Fitting a nanobody to a bacterial thioredoxin-like protein

How can a binder cover greasy side chains while satisfying the polar groups between them? This site on a bacterial thioredoxin-like fold domain-containing protein poses that problem, mixing methionines, valines and leucines with serines and charged residues.

Target: MALFGKKKEEVKTEPTCACNGSTEVFEAEGCCGSAENTVTSIKVLGAGCKSCHEQYENAKKAVADLGLPVEVEYITDMEKVTAYGVMSMPALVVNEKVVSMGKVLKSAEVIKLFGKLGF

Starting nanobody: QVQLVESGGGLVQAGGSLRLSCAASESLSSLLPMGWFRQAPGPEREFVATIDLGGGPPYYRNSVKGRFTISRDNAKNTVYLQMNNMKPEDTAVYYCAAQRPGDEDEYIPDIYWGQGTQVTVSS

Here is the predicted structure of the unmutated complex.
């Protein structure tokens, strides 16, 4: 029984940081700090296609594996979706910023992306 | 450097039709998704329609669904927007847009924009 309900899978990517934007590629820890150190919201934007459902499930698994205390929202209203300025779906939105579009990221890839963004 | 050239804009009476064309300088297989946005007076371009290489259905803004149809002709490297039953609120500069699929580590590819074509719907 997991008392805290969270368990992080380790991300295999070595921390390497290029301080040219929120990336995980760097030679020293913590140099690519961003104002967004804590994930407060996660959304998957999609029109209900198979790829969009897959991205939603993969994002949920990544959140569970990282033990993040947020719930992934699945947004299918095209007016809301296009208000984020995306041209392709699925799209992944973290803290109201689009961080991926037009790709279906596996849960490991979502975890890698969160690491690149400094979460 | 991708170039997108829109054509087909102009003046049309309410209830009329226009077809916009967007000719790309390279193969559509390297530029999907492609789409149409429009800008009336105001700060932001609004989404109209997109079409993707992956073969899924096109996506439309709710206010144009059933009236506008996006399509493509890969042999001509051209994307079209067929606009039927046009209304004065469709008056805008219409922009063609395209993305290039990113490299493995590029999650937000740049958007390439055309110059825009004016569409005016008179009552």
């Amino acid at each position: 029984m997991a008392l805290f309900g969270k368990k992080k899978e380790e991300v295999k990517t070595e921390p390497t940081c290029a301080c040219n934007g929120s990336t995980e590629v760097f030679e020293a820890e913590g140099c690519c700090g961003s104002a967004e150190n804590t994930v407060t919201s996660i959304k998957v934007l999609g029109a209900g296609c198979k790829s969009c459902h897959e991205q939603y499930e993969n994002a949920k698994k990544a959140v569970a594996d990282l033990g993040l205390p947020v719930e992934v929202e699945y947004i299918t209203d095209m007016e809301k979706v296009t208000a984020y300025g995306v041209m392709s779906m699925p799209a992944l939105v973290v803290n109201e910023k689009v961080v991926s579009m037009g790709k279906v990221l596996k849960s490991a890839e979502v975890i890698k992306l969160f690491g690149k963004l400094g979460f | 450097q991708v170039q997108l050239v829109e054509s087909g804009g102009g003046l049309v009476q309410a209830g009329g039709s226009l077809r916009l064309s967007c000719a790309a300088s390279e193969s559509l297989s390297s530029l999907l998704p492609m789409g149409w946005f429009r800008q009336a007076p105001g700060p932001e371009r609004e989404f109209v329609a997109t079409i993707d290489l992956g073969g899924g259905p096109p996506y439309y803004r709710n206010s144009v669904k059933g009236r506008f149809t996006i399509s493509r002709d890969n042999a001509k490297n051209t994307v079209y927007l067929q606009m039927n039953n046009m209304k004065p609120e469709d008056t805008a500069v219409y922009y063609c847009a395209a993305q290039r699929p990113g490299d493995e580590d590029e999650y937000i590819p740049d958007i390439y924009w055309g110059q825009g074509t004016q569409v005016t719907v008179s009552s």

All structures and changes in binding here come from computation, not experiment. Numbering runs sequentially along each chain, with no antibody scheme. Each variant alters the baseline, the best nanobody so far, and its substitutions carry forward only if it ranks higher.

Q: What does P109S in CDR3 do?

A: The variant ranks lower. P109 only grazes target M101, yet with serine the nanobody cannot be placed reliably. Proline restricts the backbone, so it may help by shaping the loop.

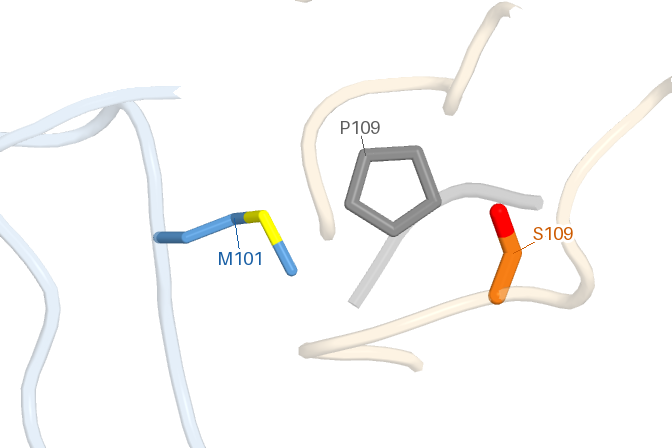
P109S beside target M101, with the old side chain gray, the new one orange and the target blue. The close-ups each come from a single predicted structure, whose polar contacts are dashed; only those that persist from model to model count as bonds in the text.

Q: How does P33H in CDR1 fare with Y59M in CDR2?

A: The ranking hardly moves. Histidine gives up proline's contact with target M87 but hydrogen-bonds to S88. Methionine keeps tyrosine's packing against target A47 and M89 and loses M78, which binder F47 picks up. Gains and losses may cancel.

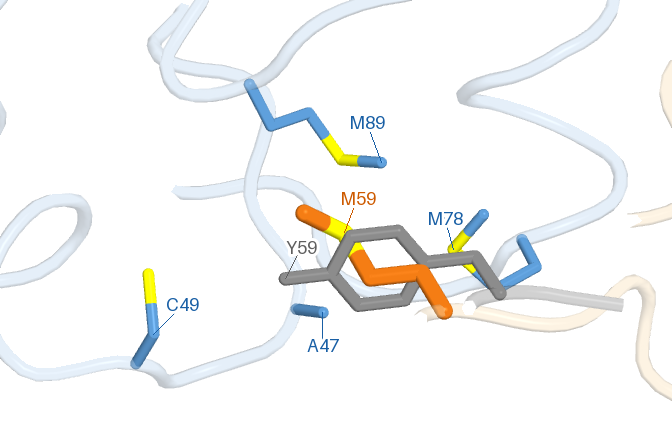
Y59M among target A47, C49, M78 and M89.

Q: What follows from E106R and I108V, both in CDR3?

A: Predicted binding is about the same. Arginine reverses the charge and loses a backbone hydrogen bond to target K103. Valine, one carbon shorter than isoleucine, still lies along target V98 to S100 but no longer reaches M101.

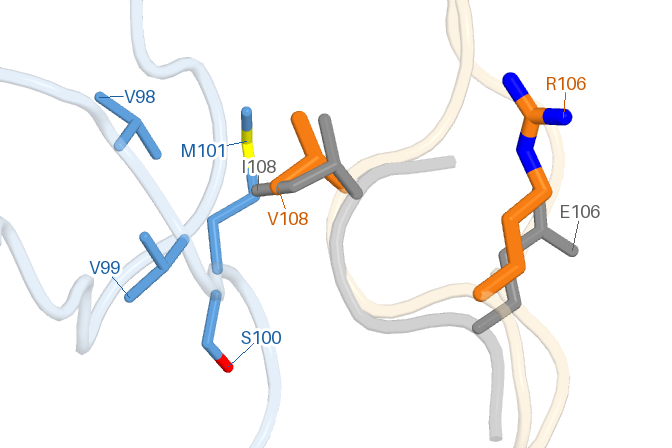
I108V and E106R with target V98, V99, S100 and M101.

Q: What about L32S in CDR1?

A: It ranks higher and becomes the baseline. Neither the greasy leucine nor the small, polar serine keeps steady contact with the target, so the contacts do not explain the gain.

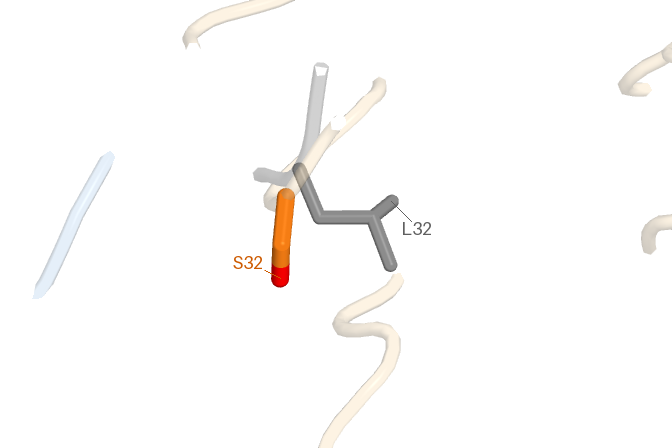
L32S, with no target residue near enough to draw.

Q: What happens with G35F in CDR1 and Q99Y in CDR3?

A: The modelled interaction gets much weaker. G35 sits at the edge of target M87, while Q99 rests against that methionine and hydrogen-bonds to target S88. The variant has no dependable pose, perhaps because the added rings crowd this spot.

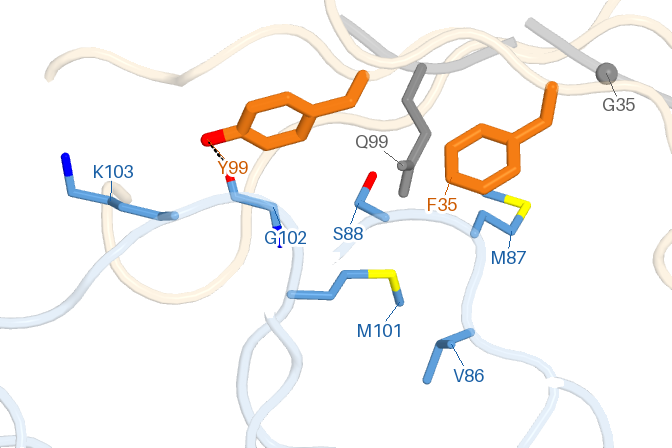
Q99Y and G35F with target V86 to S88 and M101 to K103.

Q: And M34E in CDR1 with Y107D in CDR3?

A: This variant ranks far lower, and its placement is uncertain. M34 only brushes target M87, but Y107 covers target S100, L105 and L113 and pairs its backbone with M101. Aspartate probably suits those leucines poorly, though glutamate could also disturb the nanobody's fold.

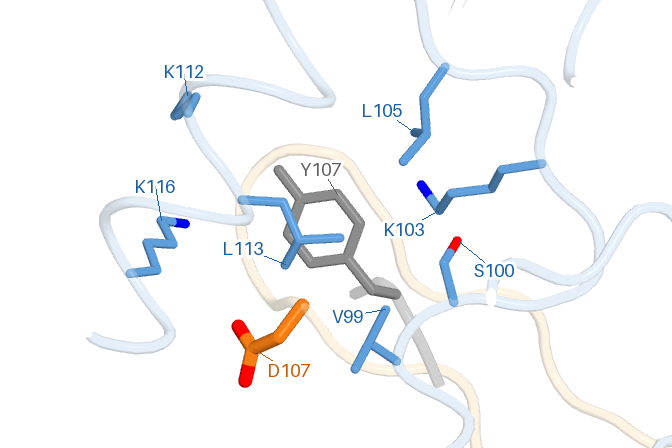
Y107D laid onto the earlier pose, near target S100, L105 and L113.

Q: What comes of P33A in CDR1 with E104Y in CDR3?

A: It ranks about level with the baseline. Alanine only skims target M87 and S88, where proline nestles against them. Tyrosine, like the glutamate it replaces, makes only glancing contact with target K103.

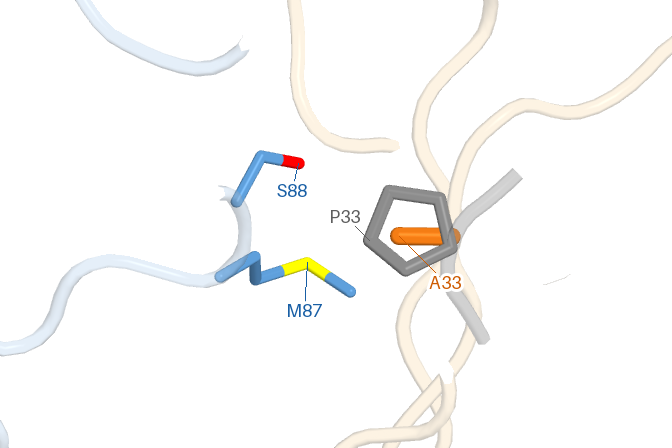
P33A beside target M87 and S88.

Q: What if P33A is paired with D110P in CDR3?

A: A stronger binder is expected, and both substitutions join the baseline. Alanine again loosens contact with target M87 and S88, and binder position 110 has no steady contact before or after. Proline may stiffen CDR3 usefully, but D110P is not tested alone.

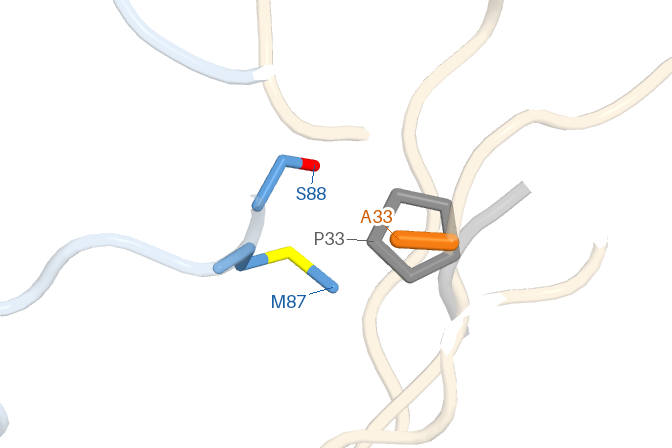
P33A with target M87 and S88.

Q: How do G102A and E104Y in CDR3 fare?

A: The modelled interaction is essentially unchanged. Alanine's methyl group adds packing against target K103. Binder position 104 now has a backbone hydrogen bond to that lysine with either glutamate or tyrosine, suggesting that its side chain matters little.

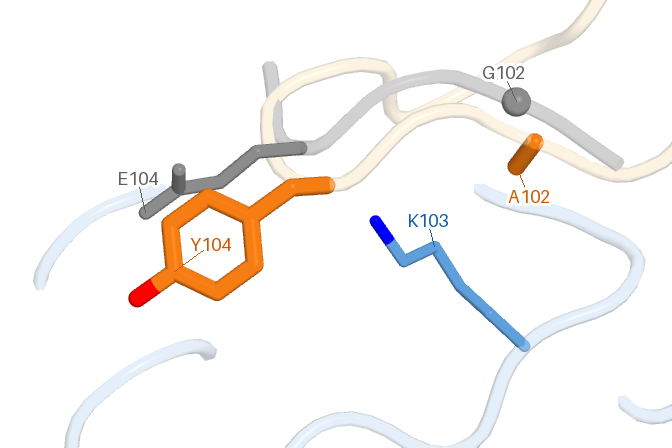
E104Y and G102A around target K103.

Q: What do S32K in CDR1 and Y107F in CDR3 do?

A: The rank stays much the same. Lysine reaches target S88 and G102, where serine has no steady contact. Phenylalanine keeps tyrosine's packing and backbone pairing, adding contact with target K116 and a backbone hydrogen bond to S100. The tyrosine hydroxyl thus seems dispensable.

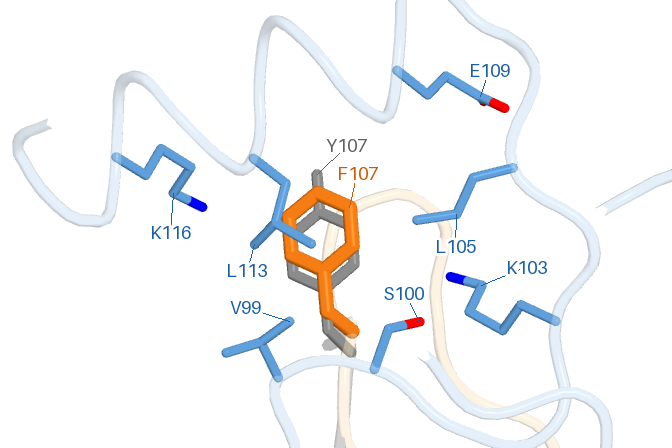
Y107F near target S100, L105, L113 and K116.

Q: What about A97Y and P109V in CDR3?

A: The variant is expected to be a much weaker binder, with no reliable pose. A97 fits against target M87, where tyrosine may lack room. Losing P109, beside target M101, may also unsettle the loop, as suspected for P109S.

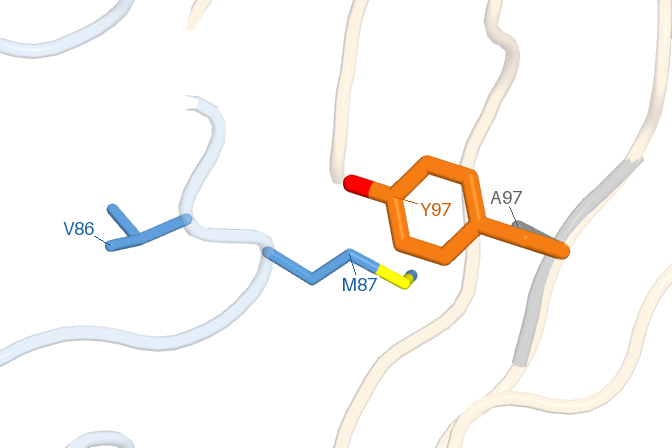
A97Y laid onto the earlier pose, beside target V86 and M87.

Q: And A97N with I108V, also in CDR3?

A: Predicted binding holds steady. Asparagine, much smaller than tyrosine, preserves the contact with target M87, which binder A33 now meets too. Valine retains target V98 and V99 but lets go of S100 and M101.

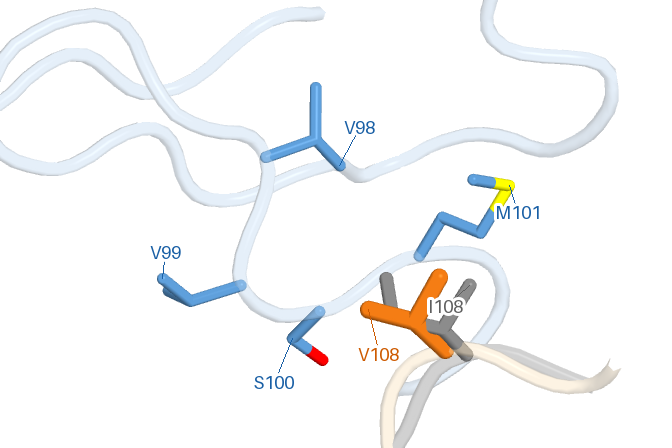
I108V along target V98, V99, S100 and M101.

Q: What happens with P58T in CDR2 and D105L in CDR3?

A: The modelled interaction gets stronger, making this the baseline. Binder position 105 trades a salt bridge with target K116 for packing against target L105 and L113, plausibly a better match for that greasy patch. Neither residue at binder position 58 makes steady contact. The pose also shifts: binder S32 replaces Q99 as the hydrogen-bond partner of target S88, and binder F37 meets target T82. Neither substitution can take sole credit.

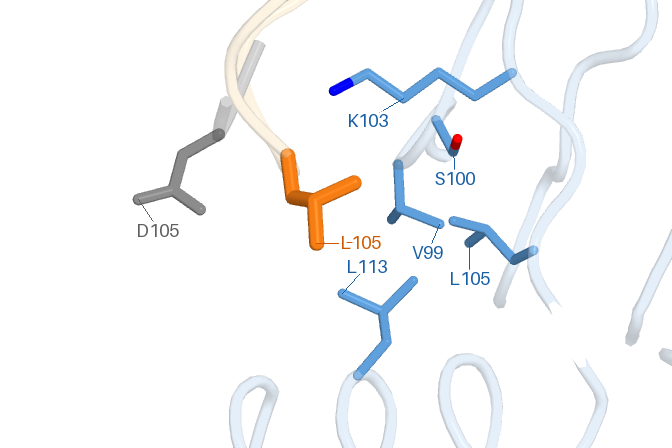
D105L near target L105 and L113, with the old binder laid onto the new pose.

Q: What follows from T50L in CDR2 and L105V in CDR3?

A: Little changes in the ranking. Leucine settles against target M87, which threonine only grazes. The shorter valine keeps target L113 but loses target L105, and binder D103 loses its backbone hydrogen bond to target K103. These effects may offset each other.

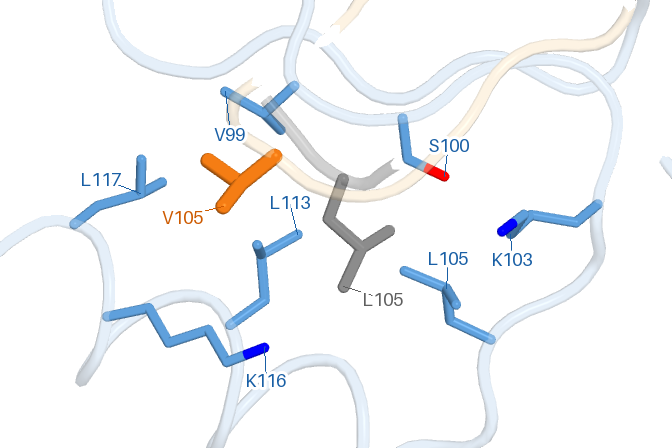
Binder L105V near target K103, L105, L113 and L117.

Q: How do G102F and E106W in CDR3 fare?

A: Together they rank lower. Phenylalanine loses glycine's light contact with target M101 and K103. Tryptophan lies against target K116 and L117 but lacks E106's backbone pairing with target V99, and binder D103 loses its bond to target K103. The bulky rings may pull the loop out of register.

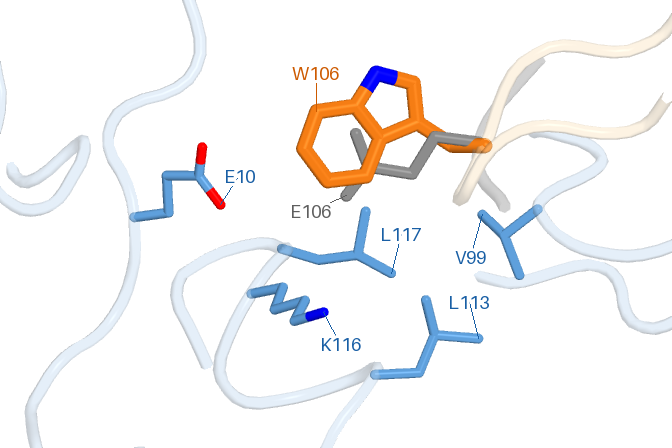
E106W near target V99, L113, K116 and L117.

Q: What comes of S32N in CDR1 with I108V in CDR3?

A: The modelled interaction becomes far weaker. Asparagine loses serine's hydrogen bond to target S88, valine exchanges target S100 and M101 for V99, and binder L105 leaves target L113. Earlier variants tolerate I108V and S32K, so the shifted pose may be more demanding at either position.

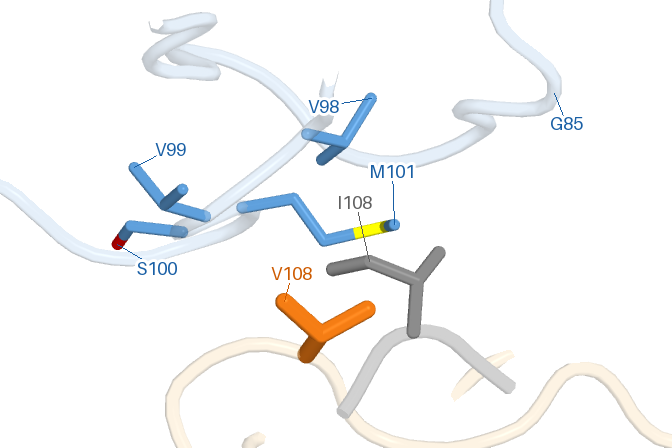
I108V with target G85 and V98 to M101.

The best design overall carries L32S, P33A, P58T, D105L and D110P. It ranks far higher than the start, and its interface is predicted with moderate confidence.

Final nanobody: QVQLVESGGGLVQAGGSLRLSCAASESLSSLSAMGWFRQAPGPEREFVATIDLGGGPTYYRNSVKGRFTISRDNAKNTVYLQMNNMKPEDTAVYYCAAQRPGDELEYIPPIYWGQGTQVTVSS

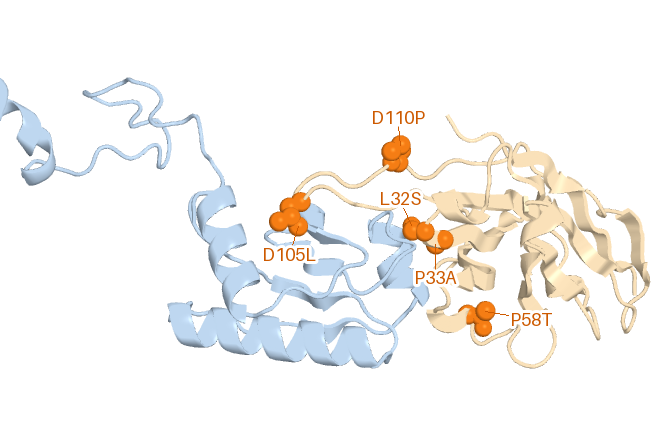
The final complex, with the target pale blue, the binder pale orange and the substituted side chains as orange spheres.

The predictions favor a binder that surrounds target M87 with compact A33 and A97, greasy I111, and Q99, whose amide hydrogen-bonds to the target backbone. The binder's aromatic F37, F47 and Y59 cover target T82, M78 and M89. Small, polar S32 bonds to target S88, and positive R61 pairs with target E79.

In CDR3, they favor an aliphatic side chain at 105 against target L105 and L113, backbone pairing from 106 to target V99, isoleucine at 108 along that strand, and prolines at 109 and 110. An aromatic ring at 107 covers the target's leucines in the earlier pose, though it is not among the final contacts.

The clearest thing to avoid is losing P109. Paired substitutions also argue against large rings at binder positions 35, 97, 99, 102 and 106, acidic residues at 34 and 107, and S32N with I108V, although the blame within each pair remains unresolved.